The target is the UPF0225 protein PuT2_08565 from Alcaligenaceae.

Target sequence: MKKKKATEGCPCGGLPTGSSYDRCCAKYIDAGHIAPSAEHLMRSRYTAYTLARADYLRASWHSDTRPTELVLDAPDAPHGTRWLGLTVHTFREIDDTHAEVSFTARYREAGRAHRLTETSRFIKENGQWLYVDGIIENAV

Starting minibinder sequence: MKKRKSYKELVEFFVDELEDFIKELVEIKDEEKAYELFKEKVEELREKYPEEMKQLPPQFEIPMGLKNFFRVLVKEYKKRKAKQ

Folding the sequences together gives this model.
């Protein structure tokens, strides 16, 4: 059993909004269900970062861009990143196998709040959406 | 026409371009101190190698991703020196 409180709202904010972790991203991260859209995948990847699930992040990463090694600090590490939330701005299906998701992730590091705004690219291969790369639109 | 590099090719590219700098980082023997210097270098890399930096996944901009990239560069440098 994962240590995340199942009754808490999903770290991604939920799809639909307000859904608990066990009814949202846990389906993909823990149960191995295939994300039905690039937005579901993007939200699950954000949640995986908050849970330090490097295995899920690498498995959902396109092989051309996947880091050869991904080592994440534990979620409660005293010097780690504390994730504060996710806002999805747009979801655009370019065609059946290509999509983009624009979002802002908020986090705290060294006592300061930060924002990362990215438009991420996703490609569907063998029925599975995969994260490829994206463009940082820079945050305040 | 610019050719896109894989993640492995980007790591090799930056190890080649930054060999002397990475040597200095390895000699510090304090990963946190070396990483702080690496972060300062990243600003220079964005200016000097904008196309290569754009090819790195944007998750590199979060602290965990950038520190992971630093560790991969150091690891590749050490691997090369062990073969000499």
């Amino acid at each position: 059993m994962k240590k995340k409180k199942a009754t808490e709202g999903c770290p991604c904010g939920g799809l639909p909004t307000g859904s608990s972790y066990d009814r949202c991203c846990a389906k993909y991260i823990d149960a191995g269900h295939i994300a039905p859209s690039a937005e579901h995948l993007m939200r699950s990847r954000y949640t995986a970062y908050t849970l330090a699930r490097a295995d899920y992040l690498r498995a959902s990463w396109h092989s051309d861009t996947r880091p050869t090694e991904l080592v994440l600090d534990a979620p409660d590490a005293p010097h780690g990143t504390r994730w504060l939330g996710l806002t999805v701005h747009t979801f655009r299906e370019i065609d059946d196998t290509h999509a983009e998701v624009s979002f802002t992730a908020r986090y705290r590091e060294a006592g300061r709040a930060h924002r990362l705004t990215e438009t991420s690219r996703f490609i569907k291969e063998n029925g599975q959406w995969l994260y490829v790369d994206g463009i940082i639109e820079n945050a305040v | 026409m610019k050719k896109r590099k894989s993640y492995k090719e980007l790591v090799e590219f930056f190890v080649d371009e930054l060999e002397d700098f990475i040597k200095e980082l390895v000699e510090i023997k304090d990963e946190e101190k070396a990483y702080e210097l690496f972060k300062e270098k990243v600003e220079e890399l964005r200016e000097k190698y904008p196309e290569e930096m754009k090819q790195l996944p944007p998750q590199f901009e979060i602290p965990m991703g950038l520190k992971n990239f630093f560790r991969v560069l150091v690891k590749e440098y050490k691997k090369r020196k062990a073969k000499q």

Every structure and change in binding described here is predicted by computation, not measured.

## Design 1: position 58

If P to Y at position 58 goes into the binder, is the predicted complex more or less stable?

About equally stable. The starting binder has no reliable placement on the target. The new Y58, in helix 3, rests against target I136, but this brings no clear benefit, and the starting sequence remains the working design.

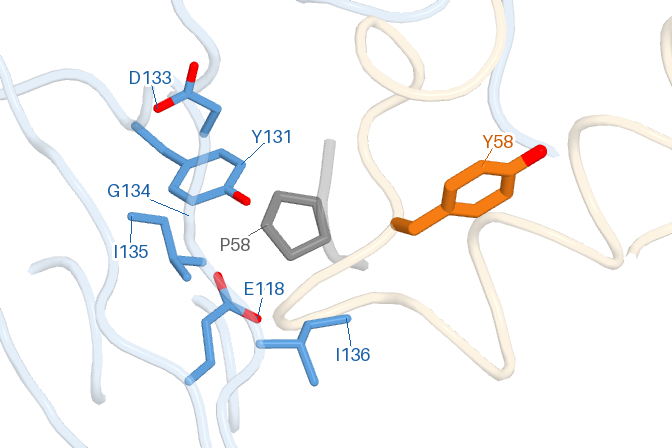
P to Y at position 58, with the old side chain in gray, the new one in orange and target residues, including Y131 and I136, in blue. The close-ups each come from a single predicted structure, whose polar contacts are dashed; the text goes by what most predictions agree on, which may be fewer bonds.

## Design 2: positions 58, 64 and 65

Do P to S at position 58, M to Q at position 64 and G to N at position 65 together improve on the working design?

Yes, predicted binding improves, and the binder now has a defined placement. S58 hydrogen-bonds to target E118, Y131 and the backbone of G134. In helix 4, Q64 hydrogen-bonds to the backbone of target Y49, while N65 both hydrogen-bonds to that tyrosine and lies against it. These directional bonds plausibly fix the binder's orientation, though no single substitution can take the credit. All three are carried forward.

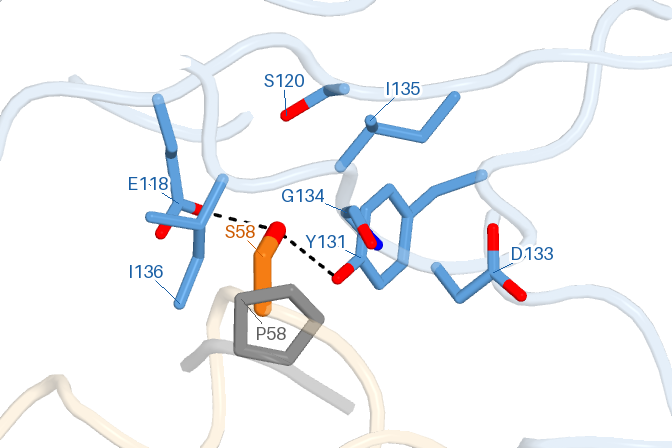
P to S at position 58, with target E118, Y131 and G134.

## Design 3: position 57

In the model, does P to K at position 57 tighten or loosen the complex?

It tightens it greatly. P57 lies against target W61 and Y131, whereas K57 meets target I136, perhaps using the long hydrocarbon stretch of its side chain. Elsewhere, binder Q64 gains contact with target T81, and binder R4 is no longer near target R121, another positive charge. K57 joins the working design.

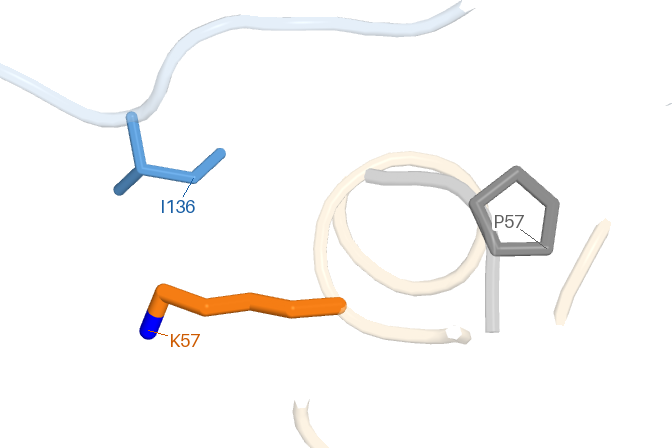
P to K at position 57 beside target I136, with the old binder superimposed on the new placement.

## Design 4: position 63

What would you expect P to L at position 63 to do to binding strength?

Probably weaken it sharply. P63, in helix 4, nestles against target W83, Y107 and E109. With leucine, the binder can no longer be placed reliably. Proline's compact ring often sits well against aromatic rings, which may be what is lost. P63 stays.

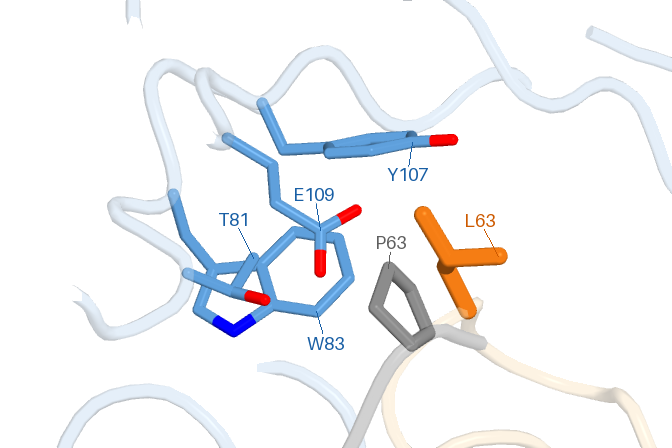
P to L at position 63, with target W83, Y107 and E109.

## Design 5: positions 32, 61 and 64

With E to K at position 32, E to G at position 61 and Q to H at position 64, is the modelled complex more or less stable?

Far less stable. In the working design, E32 touches target H79, E61 touches target L116, and Q64 hydrogen-bonds to target W83 and the Y49 backbone. The variant has no convincing bound arrangement, so the damage cannot be traced to one substitution. None is kept.

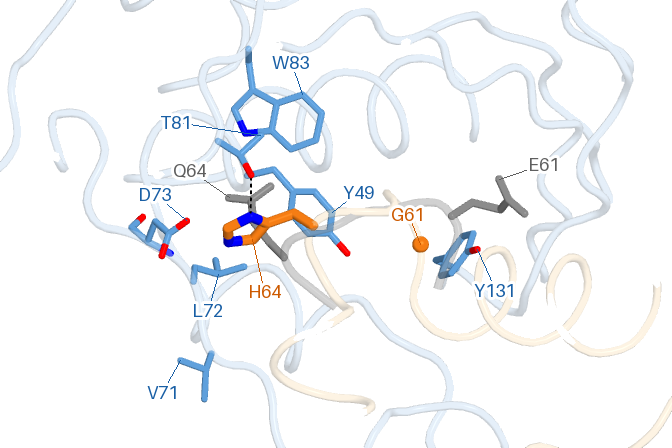
Q to H at position 64 and E to G at position 61, with target Y49, T81 and W83.

## Design 6: position 63

Compared with the working design, does P to N at position 63 improve binding?

No, predicted binding declines steeply. N63 keeps contact with target E109 but loses W83 and Y107, and the binder shifts. Binder Q64 loses target T81 and its bond to the Y49 backbone, while binder E32 leaves target H79. Polar, flexible asparagine seems a poor replacement for a rigid ring on this aromatic surface, and it is discarded.

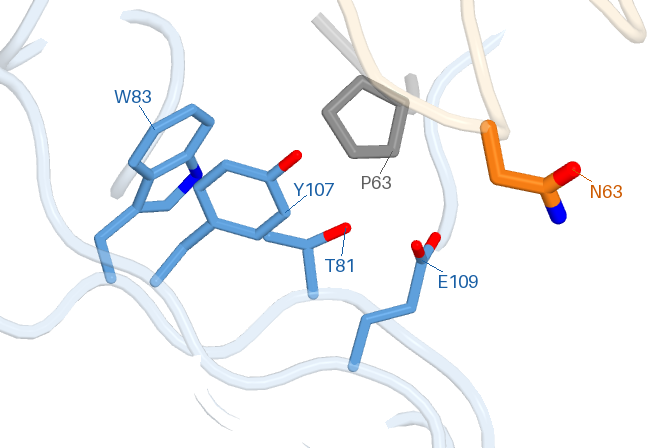
P to N at position 63, with target W83, Y107 and E109.

## Design 7: positions 7, 61 and 68

Do Y to R at position 7, E to M at position 61 and N to E at position 68 tighten or loosen the computed complex?

They loosen it greatly. Beforehand, Y7 rests on target P67 and T68, E61 touches target L116, and N68 hydrogen-bonds to the target backbone at E69 and V71. Afterwards, no dependable placement emerges. Glutamate cannot donate hydrogen bonds as asparagine does, but any of the three substitutions could be responsible. All are dropped.

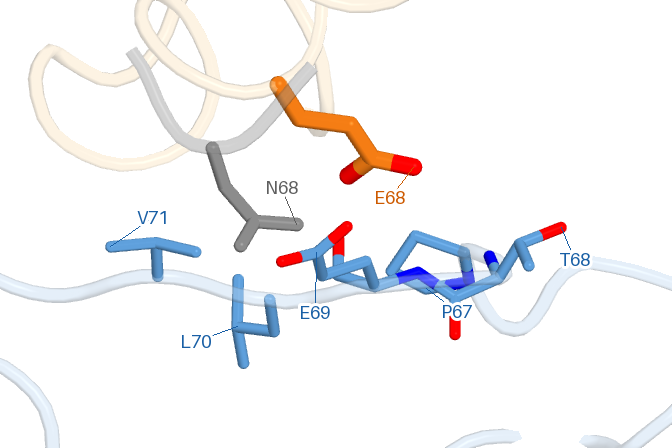
N to E at position 68, with target E69, L70 and V71.

## Design 8: position 63

How is P to H at position 63 likely to affect binding, if at all?

It is expected to weaken it severely. Proline's fit against target W83, Y107 and E109 gives way to an uncertain placement of the whole binder. Histidine's ring is apparently no substitute, perhaps because it projects farther and does not restrain the backbone. The working design keeps P63.

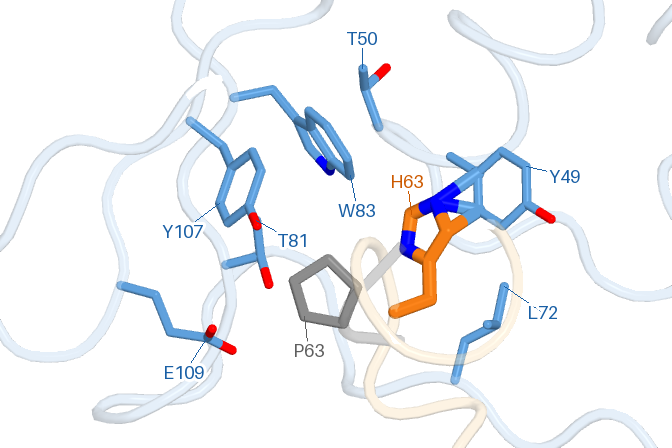
P to H at position 63, with target T81, W83 and Y107.

## Design 9: position 57

Would K to M at position 57 make the predicted complex more or less stable?

Much less stable. M57 only grazes target I136, where K57 makes fuller contact. Binder Q64 also loses its hydrogen bond to target W83, binder K75 leaves target E69, and binder R4 again approaches target R121. The cost may therefore be spread across the interface. K57 is retained.

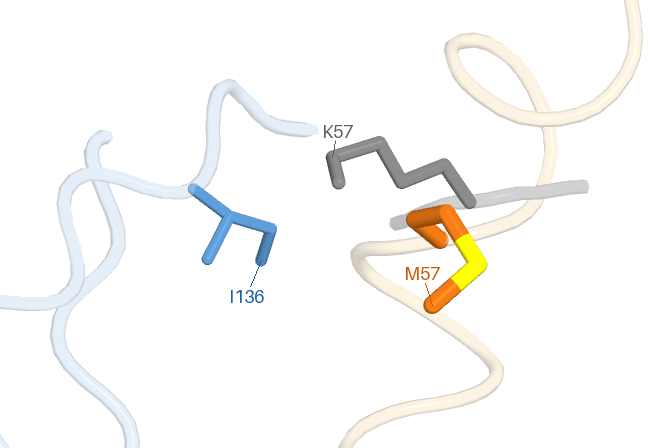
K to M at position 57, with target I136.

## Design 10: position 61

Does the version with E to I at position 61 bind better than the working design?

No, predicted binding is on a par. Both side chains lie against target L116, suggesting that this contact does not need a charge. Binder S58 gains hydrogen bonding to target D133, while binder I62 loses target L116. Binder R4 nears target R121 here too, so that pairing alone seems unlikely to explain large losses. E61 stays.

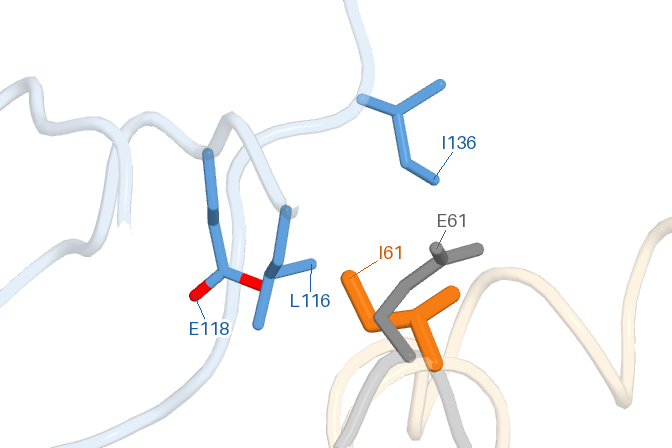
E to I at position 61, with target L116, E118 and I136.

## Design 11: position 63

In the model, is the complex tighter or looser with P to Y at position 63?

Far looser. With tyrosine replacing the proline that meets target W83, Y107 and E109, the binder finds no trustworthy position. Leucine, asparagine and histidine also fare badly, so the likely requirement is proline's particular shape and rigidity. Tyrosine is not adopted.

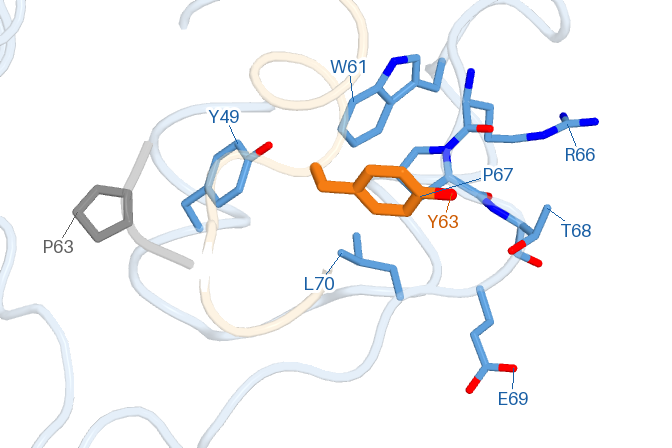
P to Y at position 63, with the variant superimposed on the earlier placement and target Y49, W61 and L70 shown.

## Design 12: position 72

What would you expect V to R at position 72 to do to binding?

Probably weaken it a great deal. V72 only brushes target T68 and E69, yet arginine leaves the binder without a settled placement, despite the prospect of pairing with that glutamate. The contacts do not explain so large a loss. V72 remains.

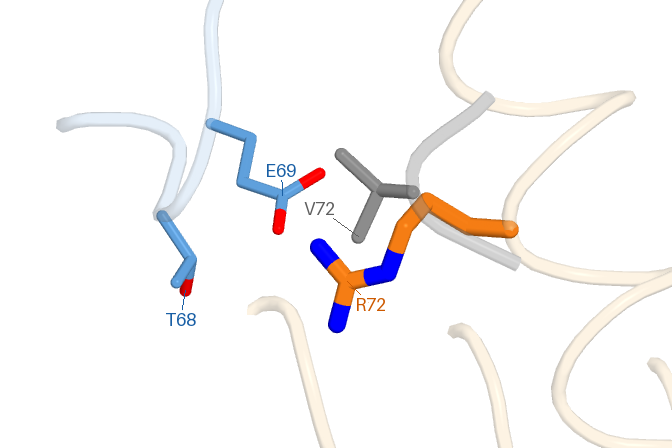
V to R at position 72, with target T68 and E69.

## Design 13: position 68

If the binder takes N to I at position 68, is the computed complex more or less stable?

Much less stable. I68 keeps contact with target L70 and adds P67 and L72, but its side chain cannot make asparagine's hydrogen bonds to the target backbone at E69 and V71. Binder Q64 also loses its bonds to target Y49 and W83. Extra hydrophobic contact apparently cannot repay these losses, so N68 is kept.

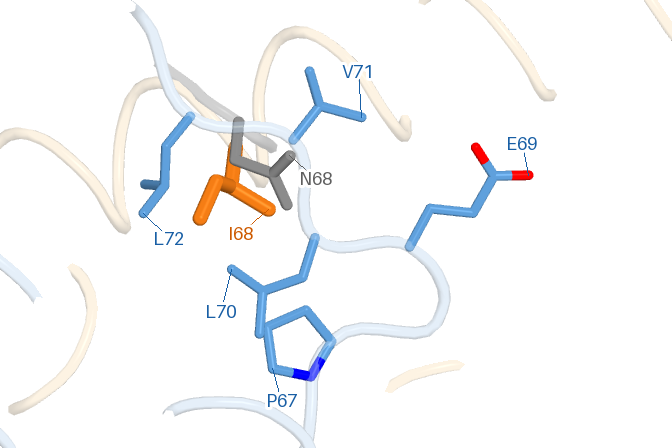
N to I at position 68, with target P67, L70 and L72.

## Design 14: position 32

Does E to S at position 32 improve binding over the working design?

No, predicted binding declines. E32, in helix 2, lies near the similarly negative target D73 but also touches target H79. Serine makes no lasting contact with the target. Reaching H79 may be worth more than relieving the repulsion, and E32 stays.

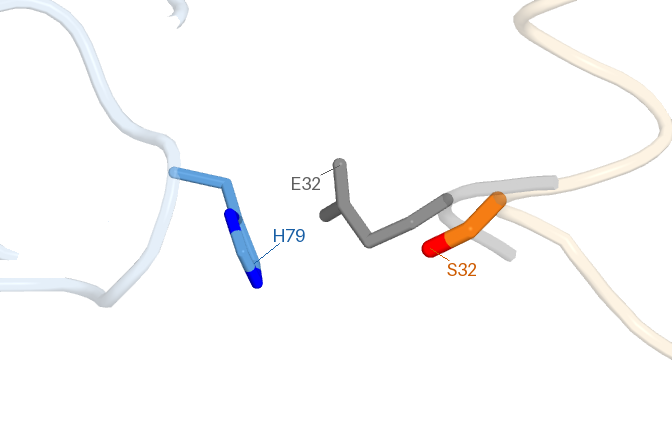
E to S at position 32, with target H79.

## Design 15: position 65

Does N to L at position 65 tighten or loosen the modelled complex?

It loosens it. L65 still lies against target Y49 and adds W61, but the hydrogen bond to Y49 disappears, as does the contact of binder E32 with target H79. As at position 68, an amide seems more useful than a hydrophobic group of similar size. N65 is retained.

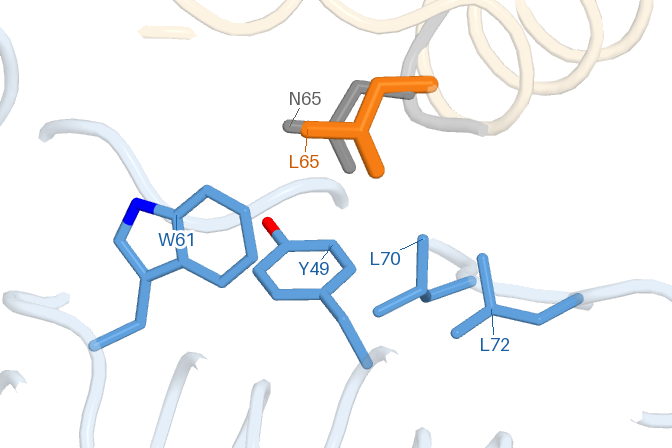
N to L at position 65, with target Y49 and W61.

## Design 16: position 62

What, if anything, is I to H at position 62 likely to do to binding strength?

It is predicted to strengthen it. In this binder loop, both residues touch target Y49, W83 and L116. Binder Q64 gains packing against target W83 while losing its bond to the Y49 backbone. Histidine's flat ring may suit the aromatic neighbours better, although the unchanged partners leave the reason open. H62 enters the working design.

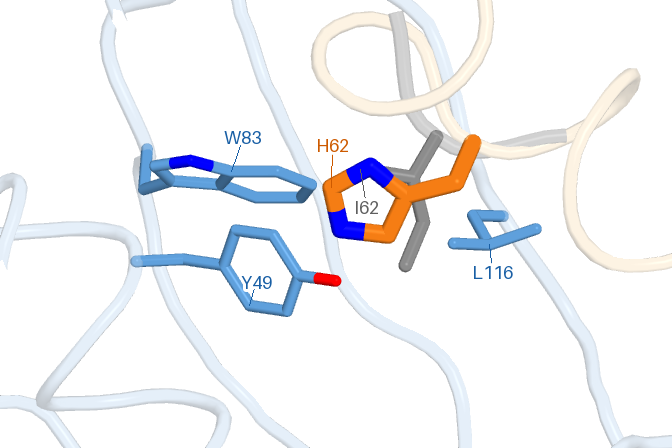
I to H at position 62, with target Y49, W83 and L116.

## Design 17: positions 59, 62 and 65

With Q to Y at position 59, H to S at position 62 and N to P at position 65, is the predicted complex more or less stable?

Far less stable. Y59 rests on target T65, which Q59 only skims, but S62 no longer reaches target L116, and P65 lacks the hydrogen bond to target Y49. Binder Q64 loses its bond to target W83, and a new salt bridge from binder E61 to target R45 evidently does not compensate. The effects of the three substitutions cannot be separated, and none is kept.

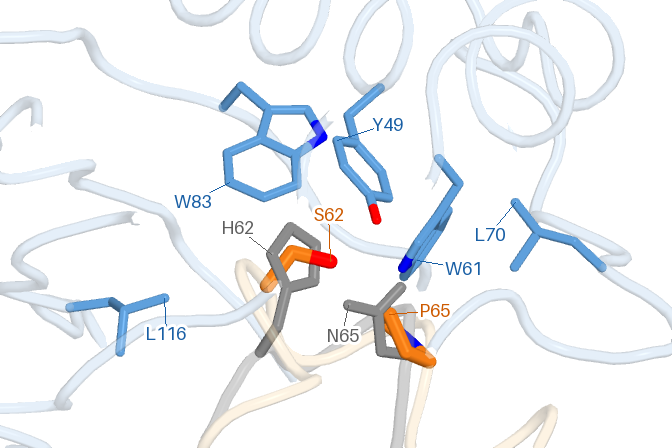
H to S at position 62 and N to P at position 65, with target Y49, W83 and L116.

## What this target wants

Design 16 is the best overall, carrying K57, S58, H62, Q64 and N65, and it is predicted to bind far better than the starting binder.

Its sequence: MKKRKSYKELVEFFVDELEDFIKELVEIKDEEKAYELFKEKVEELREKYPEEMKQLKSQFEHPQNLKNFFRVLVKEYKKRKAKQ

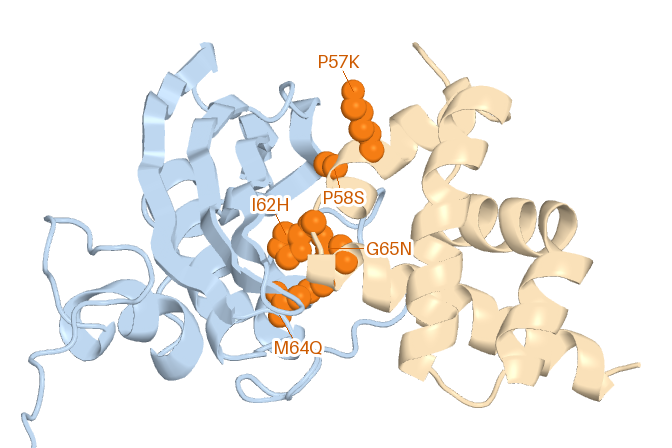
The whole final complex, with the target in pale blue, the binder in pale orange and side chains that differ from the start as orange spheres.

The predictions favor a binder whose positions 62 to 65 fit closely against the target's aromatic Y49, W83 and Y107. Histidine does better than isoleucine at 62, and proline far outperforms every alternative tried at 63. Amide side chains supply hydrogen bonds: binder Q64 to target W83, N65 to target Y49, and N68 to the target backbone at E69 and V71.

Around this core, the predictions favor lysine at 57 against target I136, glutamate at 32 reaching target H79, and valine over arginine at 72. The small, polar S58 bonds to the backbone of target G134, though its individual worth is untested, and position 61 accepts glutamate or isoleucine. The final model also has salt bridges from binder R4 to target D133, K67 and R71 to target D73, and K75 to target E69.

The predictions argue against replacing binder P63, shortening E32, exchanging K57 for methionine, or trading the amides at 65 and 68 for hydrophobic side chains, even when those touch more of the target.